Side-chain swaps in a minibinder against an SCP2 domain

The target is an SCP2 domain-containing protein from Actinomycetes, possibly just one domain of it.

Target sequence: MEYLSEEFFAEFSRRGRKLAEQPGLSLVVQYLITEVPDGRADVHYYFDVRDGRIEHAVLGDAPQPDISIATTFADNLRILVGELAASEAFMSGRLRPSGNMAKLTAMMPLVQSTGYQQLVATMRGLCAIPA

Starting binder sequence: GLSFAEFVEQARRRVRRQLPEYGPDSLDFLRHQVISSFREFAKENDDVSFEEAEREAERIMREVEREARRRQ

The predicted pose of the binder on its target:
């Protein structure tokens, strides 16, 4: 499947609903992806996280996101394929968060969990990864 | 790769650059990222222990928090 396509997010959602429950970890995280190759429009998508599960991963804009994260297509892809750690990206300004930072901090154990890392690795294996 | 000394110095510069963007309300988030980054470095590099890496991460964060207090 193509990276960041409708099919990609449908599959991401299907798998995200199977993550381990983390009661009370609920937030909406908006992603703003710029510098998309071939002069293509920016990609916007969001995760609707409910009790530690990614209930929806959706192309488009959330009405009231708790957090917005801006990054480039290249850096977002590097994170998917394991070439750039998210912590390093935050420290170097490659992931630029804004909004409710306490909720973002609370989400980090989910992002670092074995279950989430396995989900990401599976999605990487299902994608045709651009060079 | 970077040596641990090079990694520490790079991390210090990055954290100082990011402080204005994050502001004082985001220091806990930044602390989590610095500690995570140092743990990952130690996991992949045998010449530094987890304990040593965490000590250096905490030292950087103490420096940054002290600088943030001076600026208010």
């Amino acid at each position: 499947m193509e990276y960041l396509s409708e099919e990609f997010f449908a599959e991401f959602s299907r798998r995200g609903r199977k993550l381990a429950e983390q009661p009370g970890l609920s937030l909406v995280v908006q992603y703003l992806i710029t510098e998309v190759p071939d002069g293509r429009a920016d990609v916007h998508y969001y995760f609707d996280v409910r009790d530690g599960r990614i209930e929806h991963a959706v192309l488009g804009d959330a009405p009231q996101p708790d957090i917005s994260i801006a990054t480039t297509f290249a850096d977002n892809l590097r994170i998917l394929v394991g070439e750039l750690a998210a912590s390093e990206a935050f420290m170097s300004g490659r992931l630029r968060p804004s909004g409710n930072m306490a909720k973002l901090t609370a989400m980090m154990p989910l992002v670092q969990s074995t279950g989430y890392q396995q989900l990401v690795a599976t999605m990487r294996g299902l994608c045709a990864i651009p060079a | 790769g970077l040596s641990f000394a090079e990694f520490v110095e790079q991390a210090r510069r990055r954290v100082r650059r990011q402080l204005p963007e994050y502001g004082p309300d985001s220091l806990d988030f930044l602390r989590h990222q610095v500690i995570s980054s140092f743990r990952e470095f130690a996991k992949e590099n045998d010449d530094v222990s987890f304990e040593e890496a965490e000590r250096e991460a905490e030292r950087i964060m103490r420096e940054v928090e002290r600088e943030a207090r001076r600026r208010q």

All structures and effects on binding described here are computed, not measured.

1. Problem: The starting binder is the current lead, and its Phe29, in helix 2, rests against target Phe90, Met101, Leu104, Thr105 and Met108. What does F29D do? Solution: The swap is expected to hurt badly. The model finds no reliable placement for the mutant, probably because a small, charged side chain cannot replace a ring in this largely hydrophobic patch.

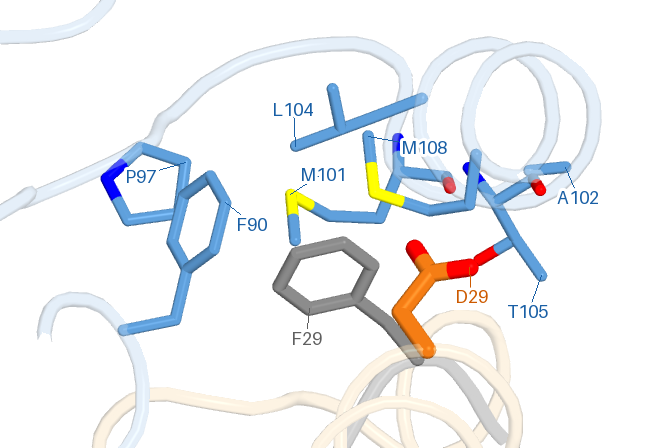
F29D overlaid on the earlier pose, with the old side chain gray, the new one orange and target residues, including Phe90, Met101 and Met108, blue. Each close-up shows one of several predicted models, with close polar atoms joined by dashes; some don't hold up in repeat predictions, and the text doesn't count them.

2. Problem: Binder Gln33, in helix 2, lies against target Ser87 and Phe90. How does Q33F fare? Solution: The predicted effect is strongly negative, and the binding arrangement becomes uncertain. A rigid ring may fit poorly where a slender, polar-tipped side chain sits.

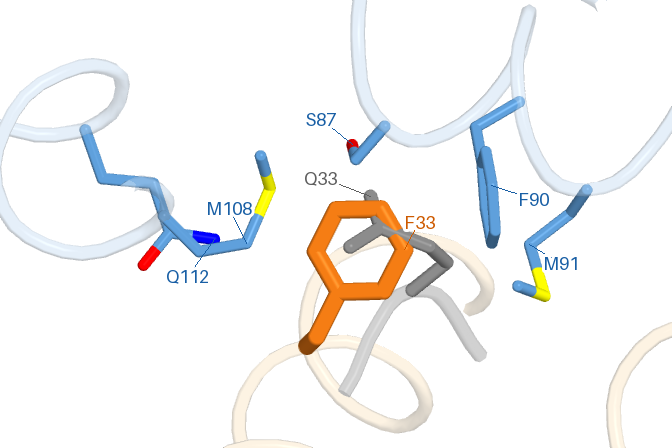
Q33F with target Ser87, Phe90 and Met91.

3. Problem: Binder Asp28, in helix 2, only grazes target Thr105. What follows from D28E? Solution: The prediction hardly moves, and Asp28 stays. Glutamate keeps the charge and the same glancing contact, suggesting a peripheral position.

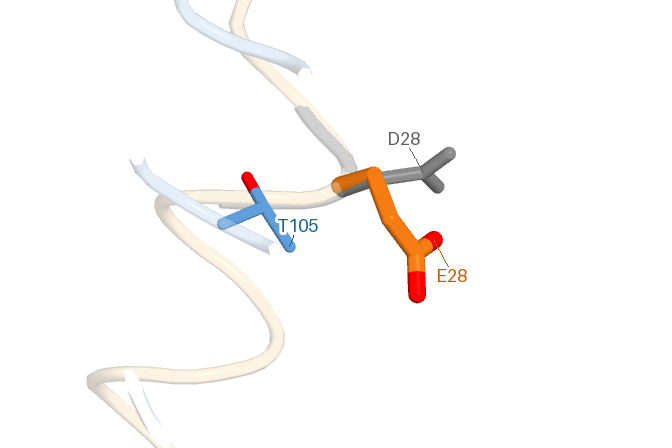
D28E with target Thr105.

4. Problem: Binder Gln10, in helix 1, has no lasting contact with the target. What does Q10K do? Solution: The calculation is indifferent, so the swap is not kept. Lysine also fails to engage the target, which likely explains why its charge adds nothing.

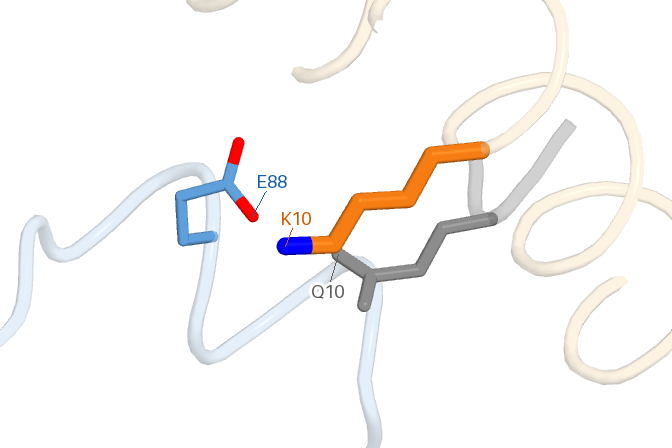
Q10K with target Glu88.

5. Problem: F29M puts a flexible, nonpolar chain where the binder's ring meets target Phe90, Met101 and their neighbors. What is the result? Solution: By the model, this mutant is far less likely to bind. No dependable complex emerges, which suggests that hydrophobicity is not enough without the ring's shape.

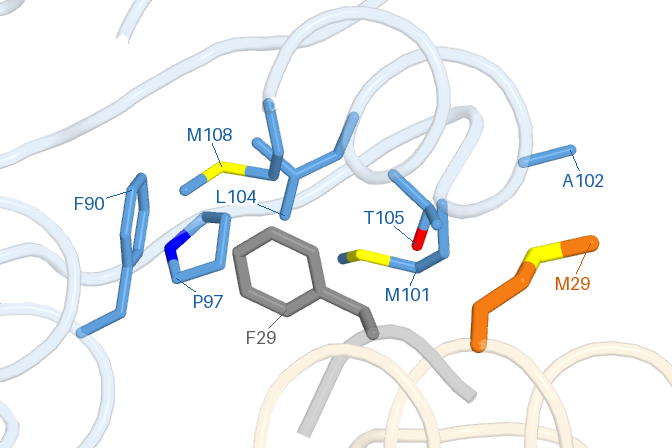
F29M with target Phe90, Met101, Leu104 and Met108.

6. Problem: Binder Ala11, in helix 1, just brushes target Met91. How does A11I compare? Solution: The predicted effect is neutral, and alanine stays. Isoleucine and binder Gln33 now press on target Met91, and binder Ser37 hydrogen-bonds to target Ser87. Binder Val34 loses its hold on that methionine, so gains and losses may cancel.

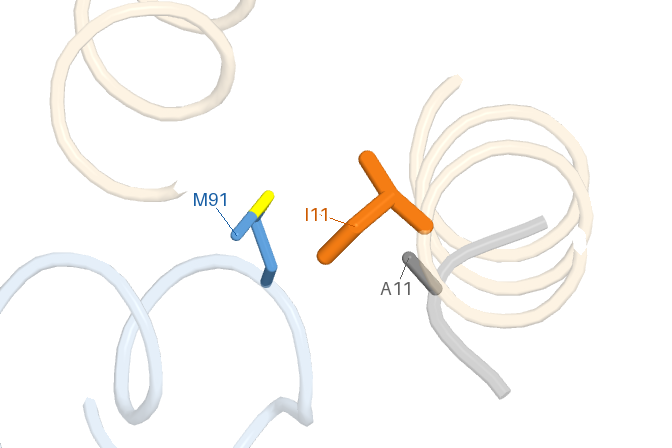
A11I with target Met91.

7. Problem: F29H changes the ring that the binder sets among target Phe90, Met101, Leu104, Thr105 and Met108. What happens? Solution: The calculation strongly disfavors it and cannot place the mutant with confidence. Histidine is flat, but presumably too small and polar for this patch.

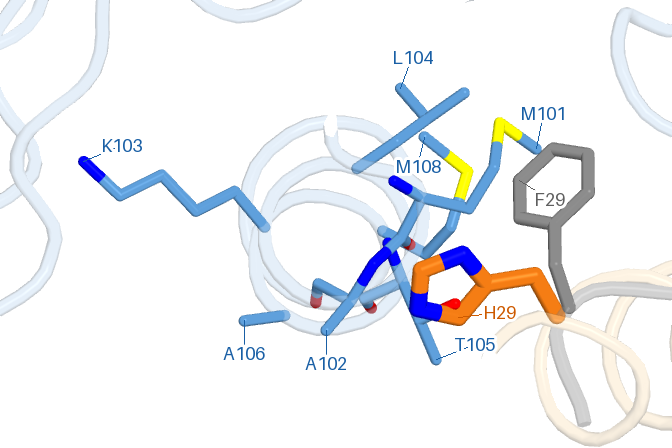
F29H overlaid on the earlier pose, with target Met101, Leu104, Thr105 and Met108.

8. Problem: Q33H exchanges the binder's amide beside target Ser87 and Phe90 for an imidazole. What is the effect? Solution: It is expected to hurt greatly, leaving no trustworthy pose. Both side chains are polar, so glutamine's reach and shape may matter as well.

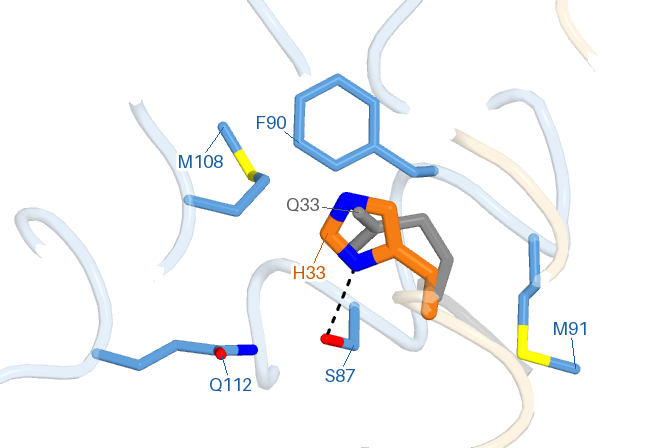
Q33H with target Ser87, Phe90 and Met91.

9. Problem: Binder Ser36, in helix 2, hydrogen-bonds to target Gln112. What does S36D do? Solution: The mutant is about as likely to bind, by the model, and is not adopted. Aspartate also bonds to target Gln112, apparently an even trade.

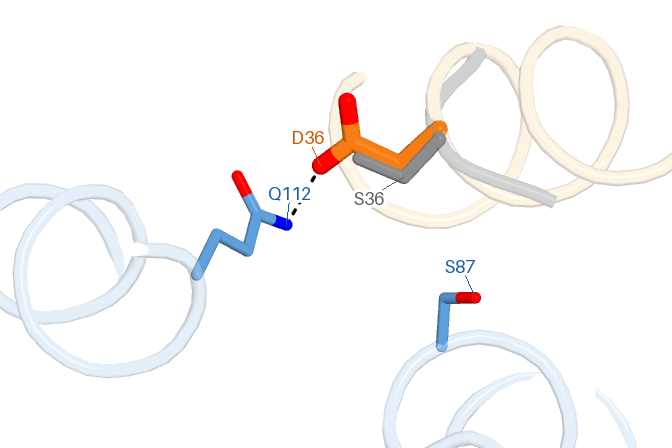
S36D with target Ser87 and Gln112.

10. Problem: Binder Arg14, in helix 1, forms a salt bridge with target Glu88. How does R14S fare? Solution: The swap is expected to help, and this mutant becomes the current lead. Serine only skims target Met91 and Ser92, but binder Ala11 and Val15 settle onto that methionine and binder Gln18 reaches target Gly93. The salt bridge goes, as does binder Ser36's hydrogen bond. Removing a long side chain may let helix 1 sit closer, outweighing both losses.

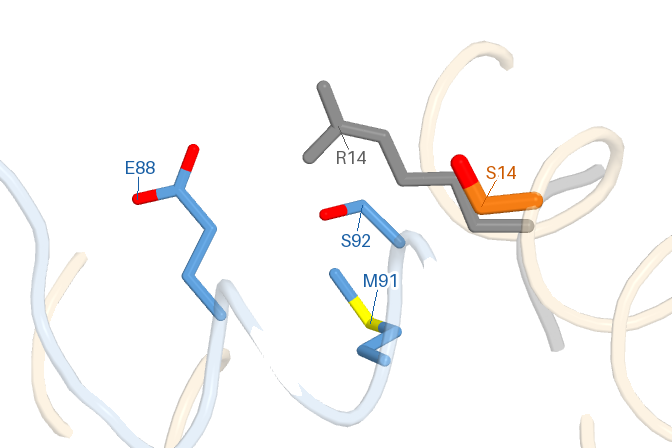
R14S with target Glu88, Met91 and Ser92.

11. Problem: With R14S in place, binder Ala11 sits against target Met91. What does A11I do here? Solution: The predicted effect is sharply negative. Isoleucine scarcely meets the methionine, and despite some gains in helix 2, binder Gln18 loses target Ser92 and Gly93. A branched side chain tolerated earlier may now prop a more closely seated helix away.

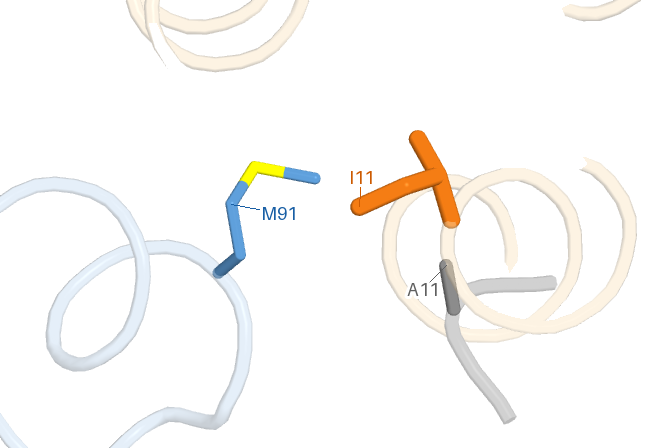
A11I with target Met91.

12. Problem: Binder Phe29 still contacts target Phe90, Met101, Leu104, Thr105 and Met108. What comes of F29W? Solution: This mutant is heavily disfavored by the calculation. Tryptophan stays in the patch, trading target Thr105 for Pro97, while binder Ala11 and Gln18 lose packing and new hydrogen bonds form along helix 1. The larger ring probably shifts the binder into a poorer fit.

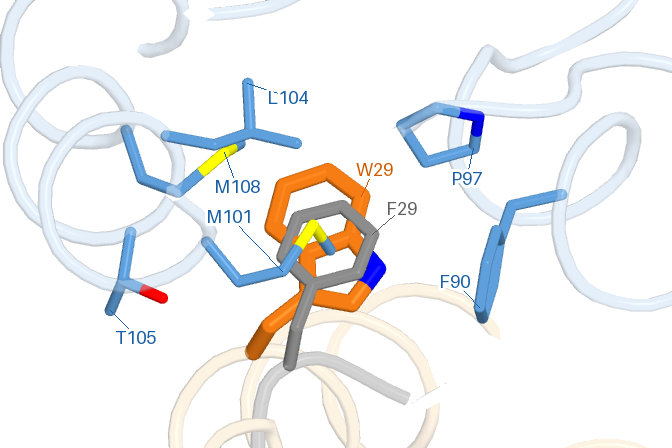
F29W with target Phe90, Pro97, Met101 and Thr105.

13. Problem: Binder Tyr22, in helix 1, leans on target Pro97 and Met101. What does Y22E change? Solution: Predicted binding is much the same, and tyrosine stays. Glutamate makes no stable contact, but new ones elsewhere may compensate, including binder Phe7 on target Met91 and binder His32 on target Thr105.

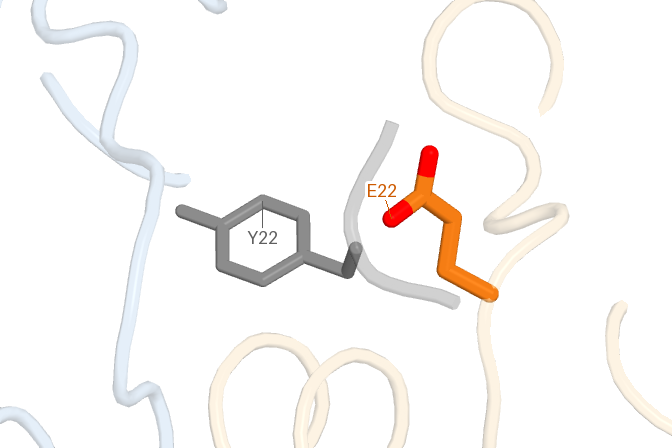
Y22E, with the earlier binder overlaid on the new pose and no target residue near enough to draw.

14. Problem: Binder Gln18, in helix 1, touches target Ser92 and Gly93. What is the effect of Q18R? Solution: The calculation favors it, and the current lead now carries R14S/Q18R. Arginine lies along target Met91, Ser92 and Gly93, hydrogen-bonding to the backbone of the first two. Binder Tyr22 gains a bond to target Leu95's backbone, while binder Ala11 and Val15 release target Met91. Arginine's length and multiple donors likely suit these backbone carbonyls, where a target helix ends.

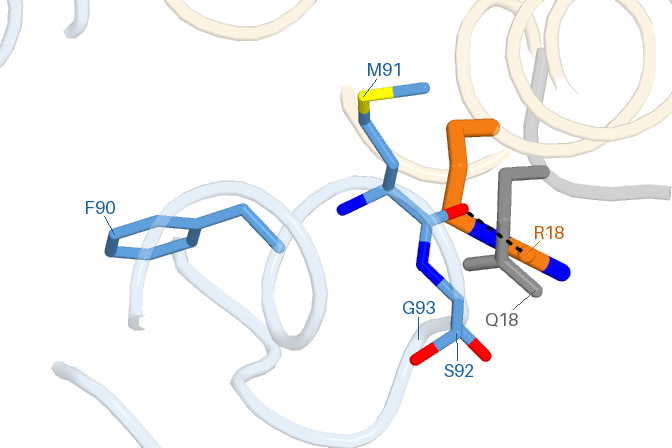
Q18R with target Phe90, Met91, Ser92 and Gly93.

15. Problem: Binder Ser26, in helix 2, contacts target Met101. How does S26I fare? Solution: The mutant is less likely to bind, by the model. Isoleucine keeps that contact, but binder Phe29 loses the same methionine and binder Tyr22 loses its bonds to the target backbone. The added bulk may displace more useful neighbors.

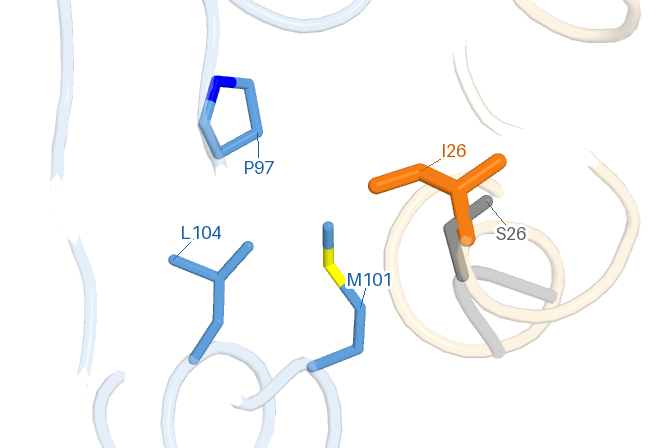
S26I with target Pro97, Met101 and Leu104.

16. Problem: Binder Gln33 now meets target Ser87, Phe90 and Met91. What does Q33M do? Solution: A large negative effect is predicted. The new side chain keeps only the first two contacts, and binder Arg18 loses its bonds to target Met91 and Ser92. Since methionine is similar in size to glutamine, the amide itself may help position the binder.

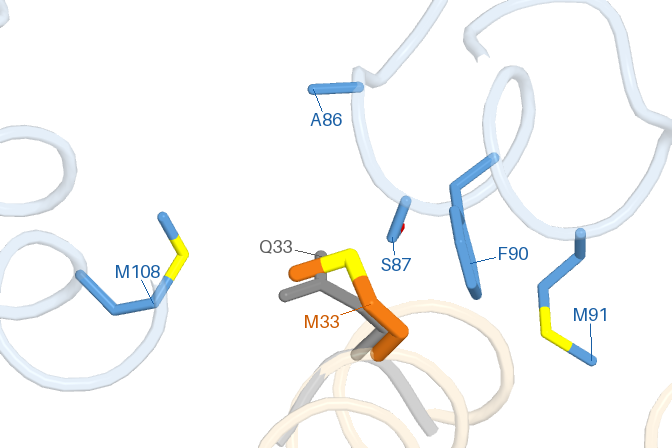
Q33M with target Ser87, Phe90 and Met91.

17. Problem: Binder Tyr22 now hydrogen-bonds to the backbone of target Phe90 and Leu95 and rests on target Pro97. What follows from Y22D? Solution: The swap is expected to hurt. Aspartate holds no contact, and binder Arg18 loses its bond to target Ser92. Tyrosine may matter more here than when Y22E is tried because it now makes hydrogen bonds, though aspartate's shorter reach could also contribute.

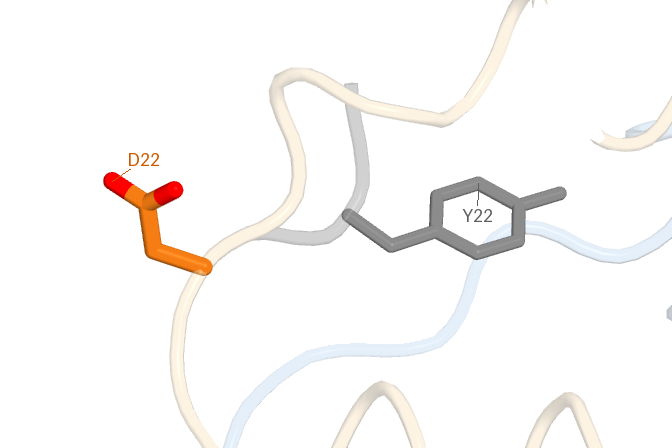
Y22D, with the earlier binder overlaid on the new pose and no target residue near enough to draw.

18. Problem: In the current lead, binder Ser36 again hydrogen-bonds to target Gln112. What does S36D do in this setting? Solution: The calculation shows no clear preference, so serine stays. Aspartate bonds to and rests against target Ser87 instead, suggesting that either polar partner serves.

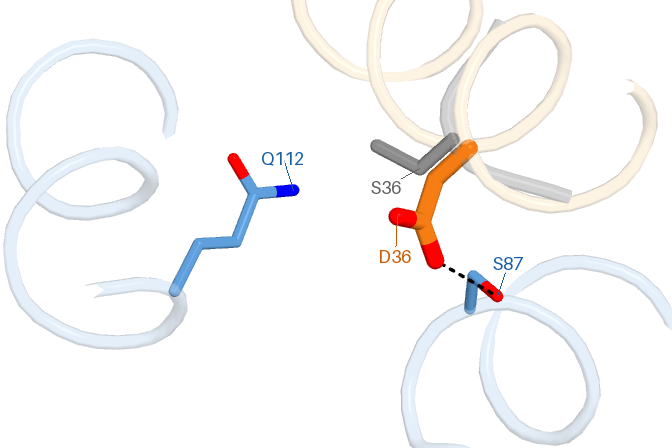
S36D with target Ser87 and Gln112.

The best design overall carries R14S/Q18R and is, by the model, far more likely to bind than the starting binder.

Final binder sequence: GLSFAEFVEQARRSVRRRLPEYGPDSLDFLRHQVISSFREFAKENDDVSFEEAEREAERIMREVEREARRRQ

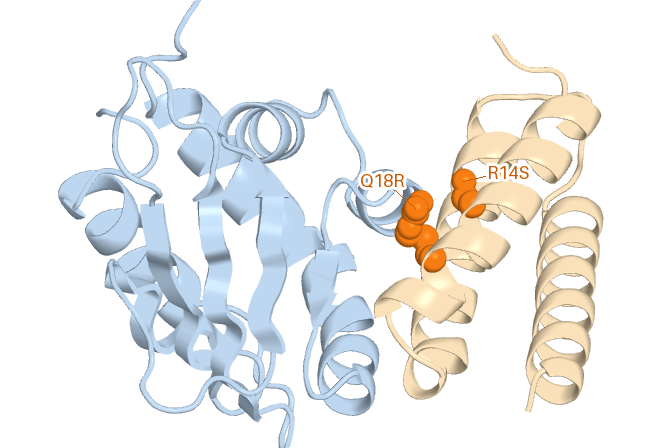
The final complex, with the target pale blue, the binder pale orange and the R14S/Q18R side chains as orange spheres.

The predictions favor a binder that fits the target's hydrophobic surface around Phe90, Met91 and Met101 while hydrogen-bonding to the nearby backbone. On binder helix 2, they favor phenylalanine at 29 and glutamine at 33, where every alternative tried is strongly disfavored. On helix 1, they favor a small serine at 14, arginine at 18 to reach the target backbone and, alongside that arginine, tyrosine at 22. Binder positions 10, 28 and 36 tolerate the polar swaps tried.

The calculations argue against extra bulk at binder position 26, or at 11 once Ser14 is present, and against aspartate at 22. They also caution against keeping a salt bridge for its own sake, or assuming that a swap harmless in one design stays harmless in the next.